A leucine on a loop of the target, a bacterial ImmA/IrrE family metallo-endopeptidase, marked the site addressed by a 114-residue nanobody. An aspartate and an arginine followed it in the chain, and nearby strands offered aromatic and aliphatic side chains. Nothing described here was measured; every structure and every effect on binding was predicted.

Target sequence: MDPIRRPPDLLVSAKQFLAWDRFPDLAIQLIRLDRPVGYFFPQGNAHPTVLLFYTDDRVREALFLLFHEVGHYLDEDTPAGSADPDLEAEQRAWRTGKELLAEFCEKEGLPLEWLSAYEDFARASLETYREKMR

Starting nanobody: QVQLQESGGGLVQAGGSLRLSCAASGSISSDAFMGWYRQAPGKQREFVAISSGGSTSYAGSVKGRFTISRDNAKNTVYLQMNSLEPEDTAVYYCNVLQGIRGYWGQGTQVTVSA

Here is the predicted structure of the unmutated complex.
Amino acid sequence: MDPIRRPPDLLVSAKQFLAWDRFPDLAIQLIRLDRPVGYFFPQGNAHPTVLLFYTDDRVREALFLLFHEVGHYLDEDTPAGSADPDLEAEQRAWRTGKELLAEFCEKEGLPLEWLSAYEDFARASLETYREKMR
Amino acid sequence: QVQLQESGGGLVQAGGSLRLSCAASGSISSDAFMGWYRQAPGKQREFVAISSGGSTSYAGSVKGRFTISRDNAKNTVYLQMNSLEPEDTAVYYCNVLQGIRGYWGQGTQVTVSA
């Protein structure tokens, strides 16, 4: 596969919706690699940044992670720069991410079952998170 | 707990080469994301190159000039930078993402003079 290929249209549209349309200070970097993973870092003297790793065959999972990480960006209750696991912060990020995803789905004409799929994905992700805290 | 130490930065003429190293102290999974980011004065920190599980990805601006490699036995990631341009001038940061945790190095300065 050509490693220079453009990101999937769905992720590009979501990046535009989130960063350009709503949060112009947020940097979103879409990086094709071997599995979907999201990461937010609130960097003090740089722009806050979401790193979103994705694969072409798991684009919807990547989309869900993107909205989750923007949920962290919007979370006023988590101290900046905290590295410690915080289950409540994860729960808030998933909830805020769902609100944004609902707006995106309406704008893009995406099926309502994607919101249910998001909730199922969030639930599974929270269980994995709890296991890693133990 | 992971600590990262970058080395290999410096001053180089345009067209030259540098090799950055990032050694991790601590336990690193072979499928952890290990990579390089850079921040030029007045700009956002930007992705440069990353490796995970044998896969690699590069920013378009460095593809063909930069090569990331990884030595899992030494817990070390390298960035070979060839055909350097003044626009590559930045602080280069090593990054490791493993599970729910991300780790950053303190950075190493690369300066490319015209």

Residues are numbered sequentially along each chain, without an antibody numbering scheme. In the starting model, that leucine, Leu33, was met by binder Phe33 from the CDR1 loop and by Ile50 and Ser52 from CDR2. In CDR3, Leu97 lay against target Tyr39 and Phe53, while the nanobody framework reached target Gln29, Ile31, Phe41 and Leu51. Each trial made one mutation in the current lead, which was initially this starting design.

With Ser55Arg applied in CDR2, predicted binding to the target was reduced. The serine had only grazed target Leu33 and Asp34, and the arginine did no more. A positive side chain near an aspartate can form a salt bridge, but none appeared here, and the starting design remained the current lead.

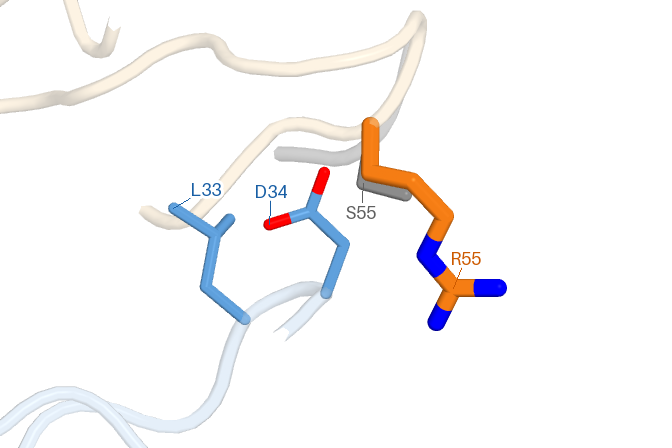
Ser55Arg beside target Leu33 and Asp34, with the old side chain in gray, the new one in orange and target residues in blue. These views use one predicted model apiece and draw its polar contacts as dashes; only those that persist from model to model count as bonds in the text.

Engineered into the current lead, the Ser57Val mutation greatly loosened modelled binding. This CDR2 serine had formed a hydrogen bond to the backbone of target Arg32. Valine has no hydroxyl with which to make that bond, a plausible cause of the loss, although the variant could not be placed reliably on the target. Serine was retained.

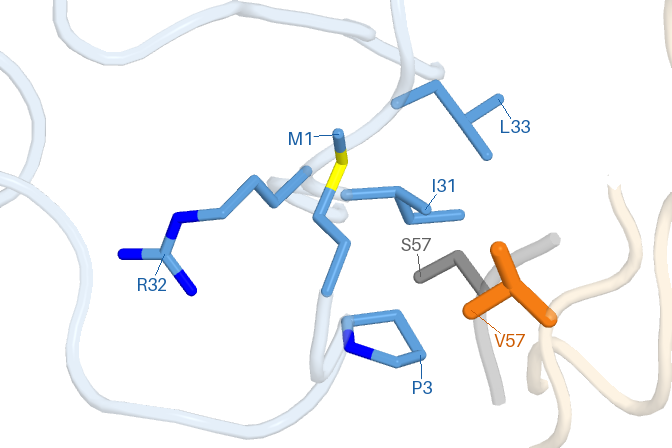
Ser57Val with target Pro3, Ile31, Arg32 and Leu33.

The binder was next modified through Ser52Glu, and its computed affinity fell steeply. Ser52 had rested on target Leu33 and hydrogen-bonded to Asp34 and Arg35. Glutamate formed a salt bridge with Arg35, but it also brought negative charge close to Asp34, and the backbone hydrogen bond between binder Asp31 and target Arg35 disappeared. These costs apparently outweighed the new ion pair, and the mutation was dropped.

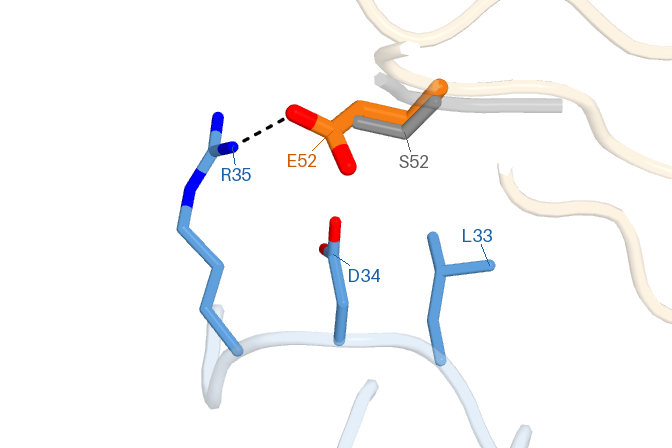
Ser52Glu with target Leu33, Asp34 and Arg35.

Against the current lead, the Thr56Glu variant won on predicted affinity. Both threonine and glutamate merely brushed target Leu33 from this CDR2 position. Elsewhere, binder Ser55 settled against target Asp34, while binder Arg45 and Phe47 lost their backbone hydrogen bonds to target Gln29, and Ser52 lost its bond to target Arg35. These shifts did not readily explain the gain. Glu56 was carried forward.

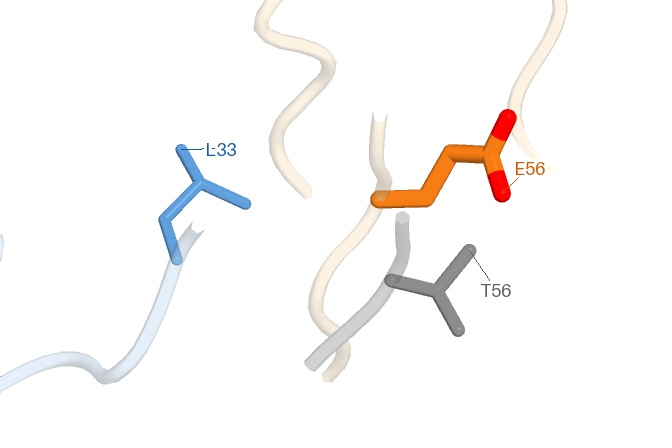
Thr56Glu beside target Leu33.

With Ile50Leu applied to this new lead, binding was expected to be much weaker. Leucine touched the same hydrophobic target residues as isoleucine, Leu33 and Phe53, so the contacts alone gave no explanation. The side chains are isomers, branched at the beta carbon in isoleucine and the gamma carbon in leucine, which suggested that shape mattered here. Ile50 stayed.

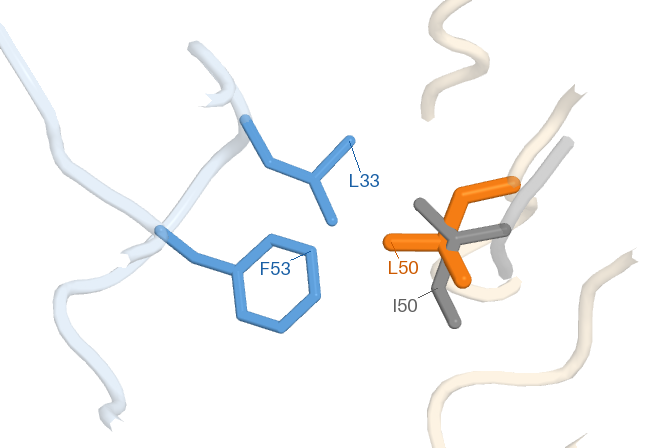
Ile50Leu with target Leu33 and Phe53.

Introduced into CDR3 of the current lead, Leu97Ile tightened predicted binding. Isoleucine kept the leucine's contacts with the rings of target Tyr39 and Phe53. In the binder framework, Arg45 and Phe47 recovered their backbone hydrogen bonds to target Gln29, and Arg45 came to rest on target Phe41. The altered branching may have let the neighbouring framework sit more favorably. Ile97 joined Glu56 in the current lead.

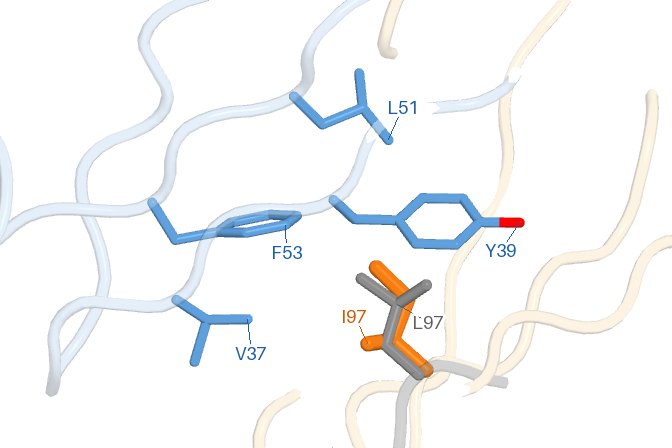
Leu97Ile among target Val37, Tyr39, Leu51 and Phe53.

When the binder was altered through Ser52Gly, its modelled affinity dropped sharply. Glycine removed the side chain from a residue that had touched target Leu33 and hydrogen-bonded to Asp34, and it may also have made CDR2 more flexible. No dependable bound arrangement emerged to test either idea, and the variant was set aside.

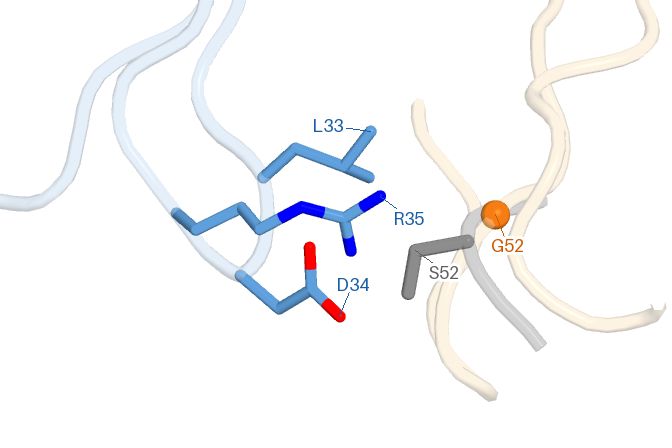
Ser52Gly with target Leu33, Asp34 and Arg35.

Compared with the current lead, the Ile97Val variant lost on computed affinity. Valine, shorter by one carbon, still reached target Tyr39 but no longer Phe53. Binder Gly102 gained a backbone hydrogen bond to Tyr39, whereas binder Trp104 lost its contact with that ring. Beta branching alone thus seemed insufficient without the length to span both aromatic residues, and Ile97 was kept.

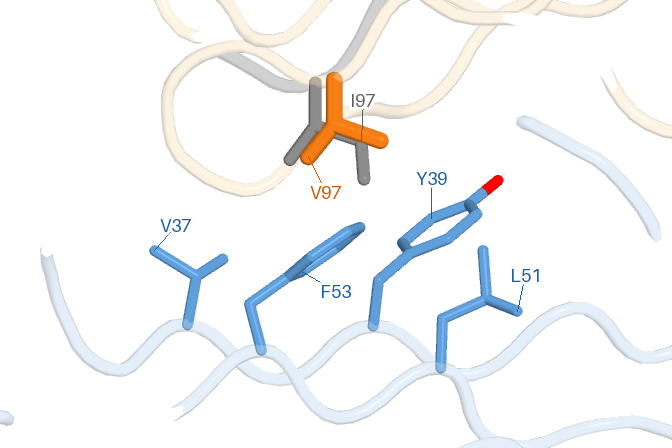
Ile97Val among target Val37, Tyr39, Leu51 and Phe53.

With Ser55Arg applied again, now alongside Glu56 and Ile97, predicted binding was greatly reduced. By this stage Ser55 lay against target Asp34, and the arginine variant yielded no trustworthy complex. A long side chain may have been harder to accommodate in this closer setting. In neither background did the nearby negative charge make arginine useful, and serine remained.

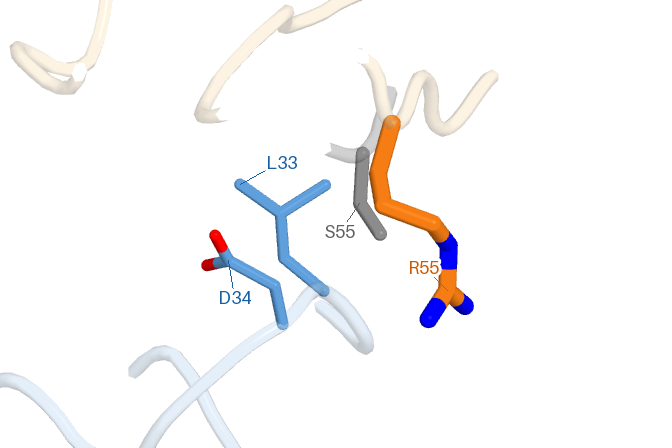
Ser55Arg beside target Leu33 and Asp34.

Engineered into the same lead, a repeat of Ile50Leu loosened modelled binding severely. Isoleucine had contacted target Leu33 and Phe53, but this time the position of the leucine variant was too uncertain for its contacts to be read. Agreement across both backgrounds strengthened the inference that leucine's shape suited this spot poorly. The current lead was unchanged.

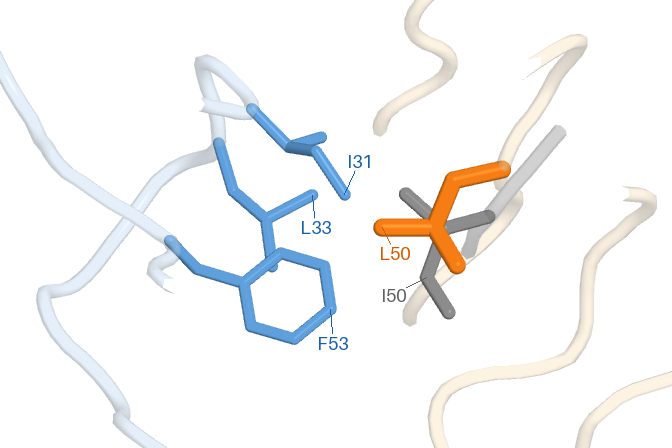
Ile50Leu with target Ile31, Leu33 and Phe53.

The binder was then modified in CDR1 through Phe33Tyr, and its predicted affinity fell a long way. The phenylalanine had nestled among target Leu33, Arg35, Val37 and Phe53. Tyrosine gained a hydrogen bond to target Asp34 but gave up the Arg35 contact, while binder Ser52 and Ser55 lost their packing against target Leu33 and Asp34, respectively. Making room for the hydroxyl probably disturbed the fit around the target loop, and phenylalanine was retained.

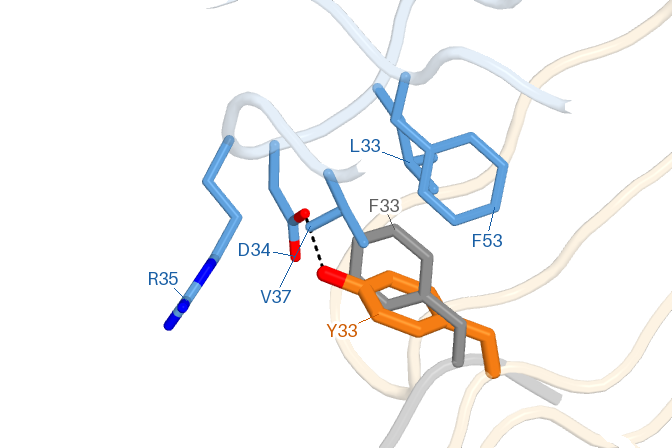
Binder Phe33Tyr with target Leu33, Asp34, Arg35, Val37 and Phe53.

Against the current lead, the Ser52Asn variant lost heavily on expected affinity. Asparagine preserved the hydrogen bond to target Asp34 but not the contact with Leu33. Farther away, target Tyr39 gained a backbone hydrogen bond from binder Gly102 and lost contact with binder Trp104. Hydrogen bonding at position 52 appeared inadequate without serine's compact fit, and the mutation was discarded.

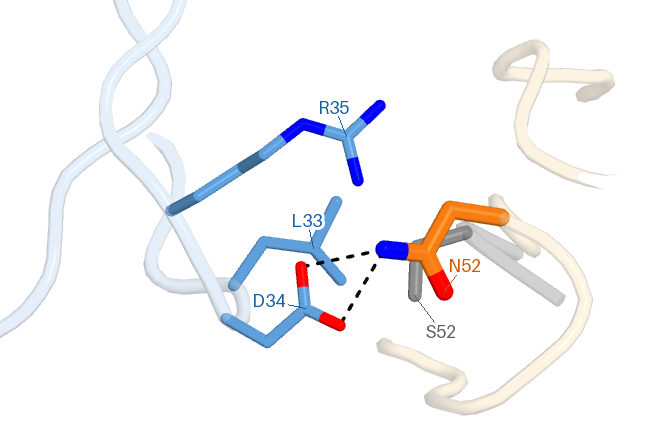
Ser52Asn with target Leu33, Asp34 and Arg35.

With Arg101Glu applied in CDR3, computed binding was strongly reduced. In the current lead, Arg101 lay against target Asp84 and formed a salt bridge with it. Glutamate stayed in contact but set one carboxylate beside another, presumably turning attraction into repulsion. The charge reversal was not adopted.

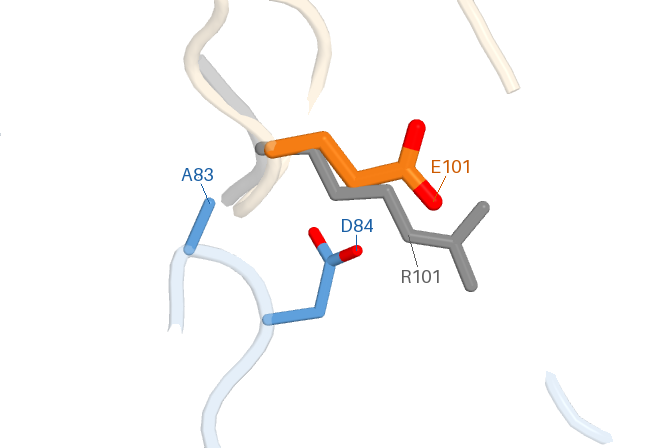
Arg101Glu beside target Ala83 and Asp84.

Built into the current lead, the Arg101Lys mutation roughly preserved predicted binding. Lysine still leaned on target Asp84, although the salt bridge was absent. Taken with the glutamate result, this suggested that a compatible charge mattered more than the particular ion pair made by arginine. With no clear gain from the exchange, Arg101 stayed.

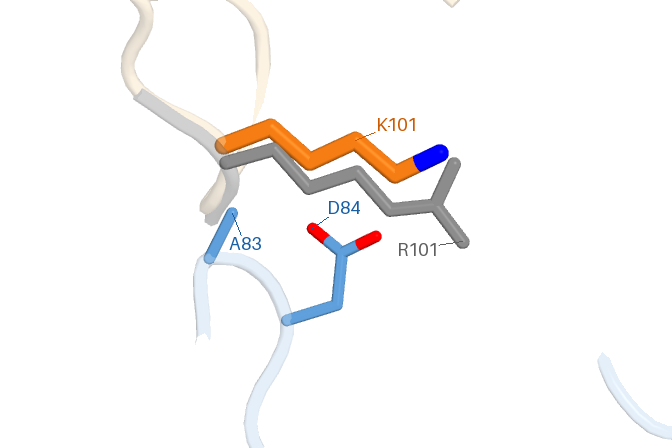
Arg101Lys beside target Ala83 and Asp84.

The binder was next changed through Ser52Phe, and its modelled affinity fell markedly. Phenylalanine could not reproduce the serine hydroxyl's bond to target Asp34, and its ring was probably too bulky for the space beside target Leu33. The variant found no convincing placement, so crowding remained an inference, and the current lead stood.

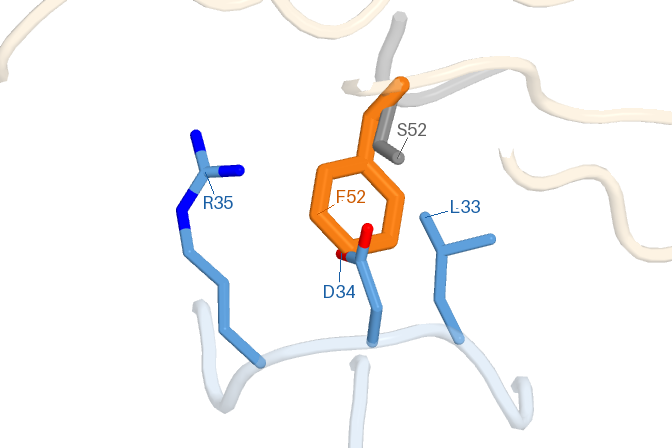
Ser52Phe laid onto the earlier design's pose, with target Leu33, Asp34 and Arg35.

Set against the current lead, the Ser52Lys variant lost by a wide margin on predicted affinity. Lysine might in principle have paired with target Asp34, the serine's hydrogen-bond partner, but it is much longer, and positive Arg35 lay next along the target loop. Its binding geometry was left unresolved. Serine was kept, its combination of small size and a hydroxyl apparently unmatched by any replacement tried.

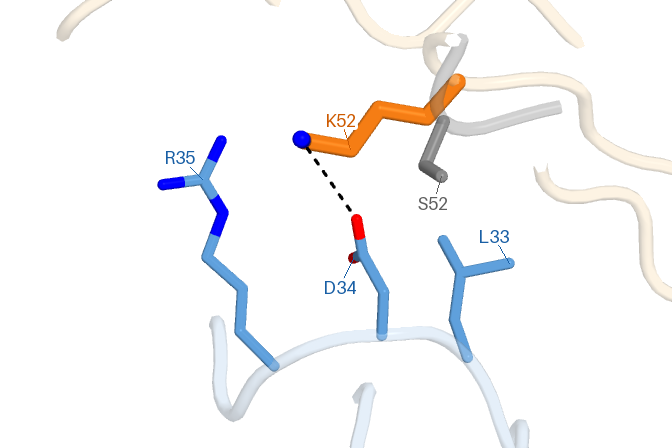
Ser52Lys with target Leu33, Asp34 and Arg35.

With Ile50Val applied, predicted binding to the target was enhanced. Valine maintained the contacts with target Leu33 and Phe53, and binder Ser52 regained its hydrogen bond to target Arg35. Unlike leucine, valine shares isoleucine's beta branch, and its smaller size may have allowed CDR2 to settle better against the target loop. Val50 was accepted into the current lead.

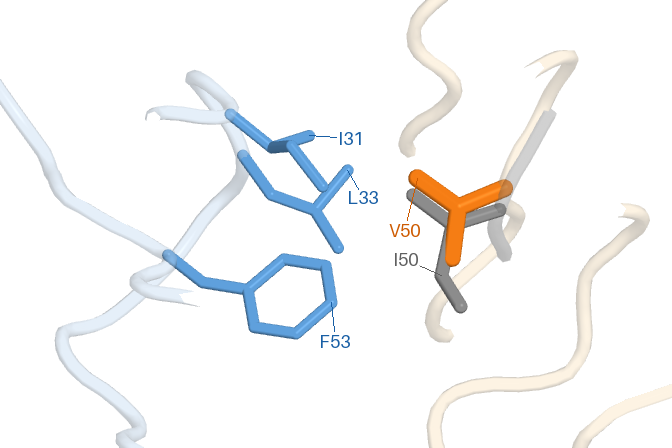
Ile50Val with target Ile31, Leu33 and Phe53.

The best design overall combined Ile50Val, Thr56Glu and Leu97Ile. It was predicted to bind far better than the starting nanobody, and its interface was modelled with confidence.

Final nanobody: QVQLQESGGGLVQAGGSLRLSCAASGSISSDAFMGWYRQAPGKQREFVAVSSGGSESYAGSVKGRFTISRDNAKNTVYLQMNSLEPEDTAVYYCNVIQGIRGYWGQGTQVTVSA

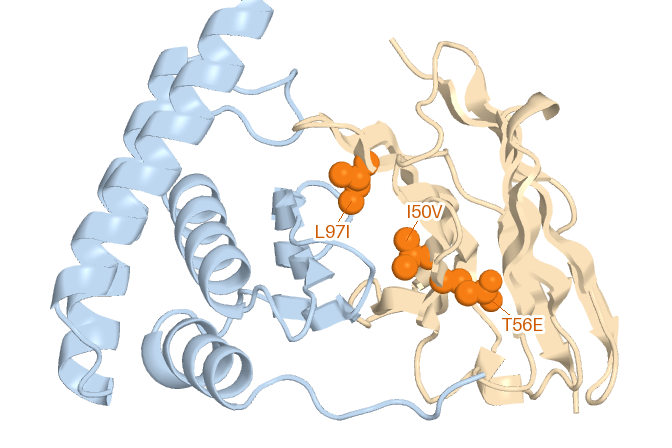
The whole final complex, with the target in pale blue, the binder in pale orange and the side chains changed by Ile50Val, Thr56Glu and Leu97Ile as orange spheres.

Taken together, the predictions favored a binder that fitted closely around the target loop from Arg32 to Arg35 and covered the adjoining hydrophobic strands. Binder Phe33, Val50 and Ile97 converged on target Phe53, with Phe33 and Val50 also holding target Leu33. The preferred side chains were a phenyl ring without a hydroxyl at binder position 33, a small beta-branched group at 50, and isoleucine at 97, long enough to reach both target Tyr39 and Phe53. Compact serines suited binder positions 52, 55 and 57 along the target loop, and either arginine or lysine suited position 101, opposite target Asp84. Glutamate was favored over threonine at 56 for reasons the contacts left unclear. Binder Asp31 paired with target Arg35, Ile100 met target Tyr129, and the framework made backbone hydrogen bonds to target Gln29, although these positions went untested.

The changes to avoid, according to the same predictions, were leucine at binder position 50, tyrosine at 33, arginine at 55, valine at 57 or 97, removal or enlargement of the side chain at 52, and a carboxylate placed close to target Asp34 or Asp84. On this surface, a new hydrogen bond or salt bridge was not expected to repay disruption of the fit around it.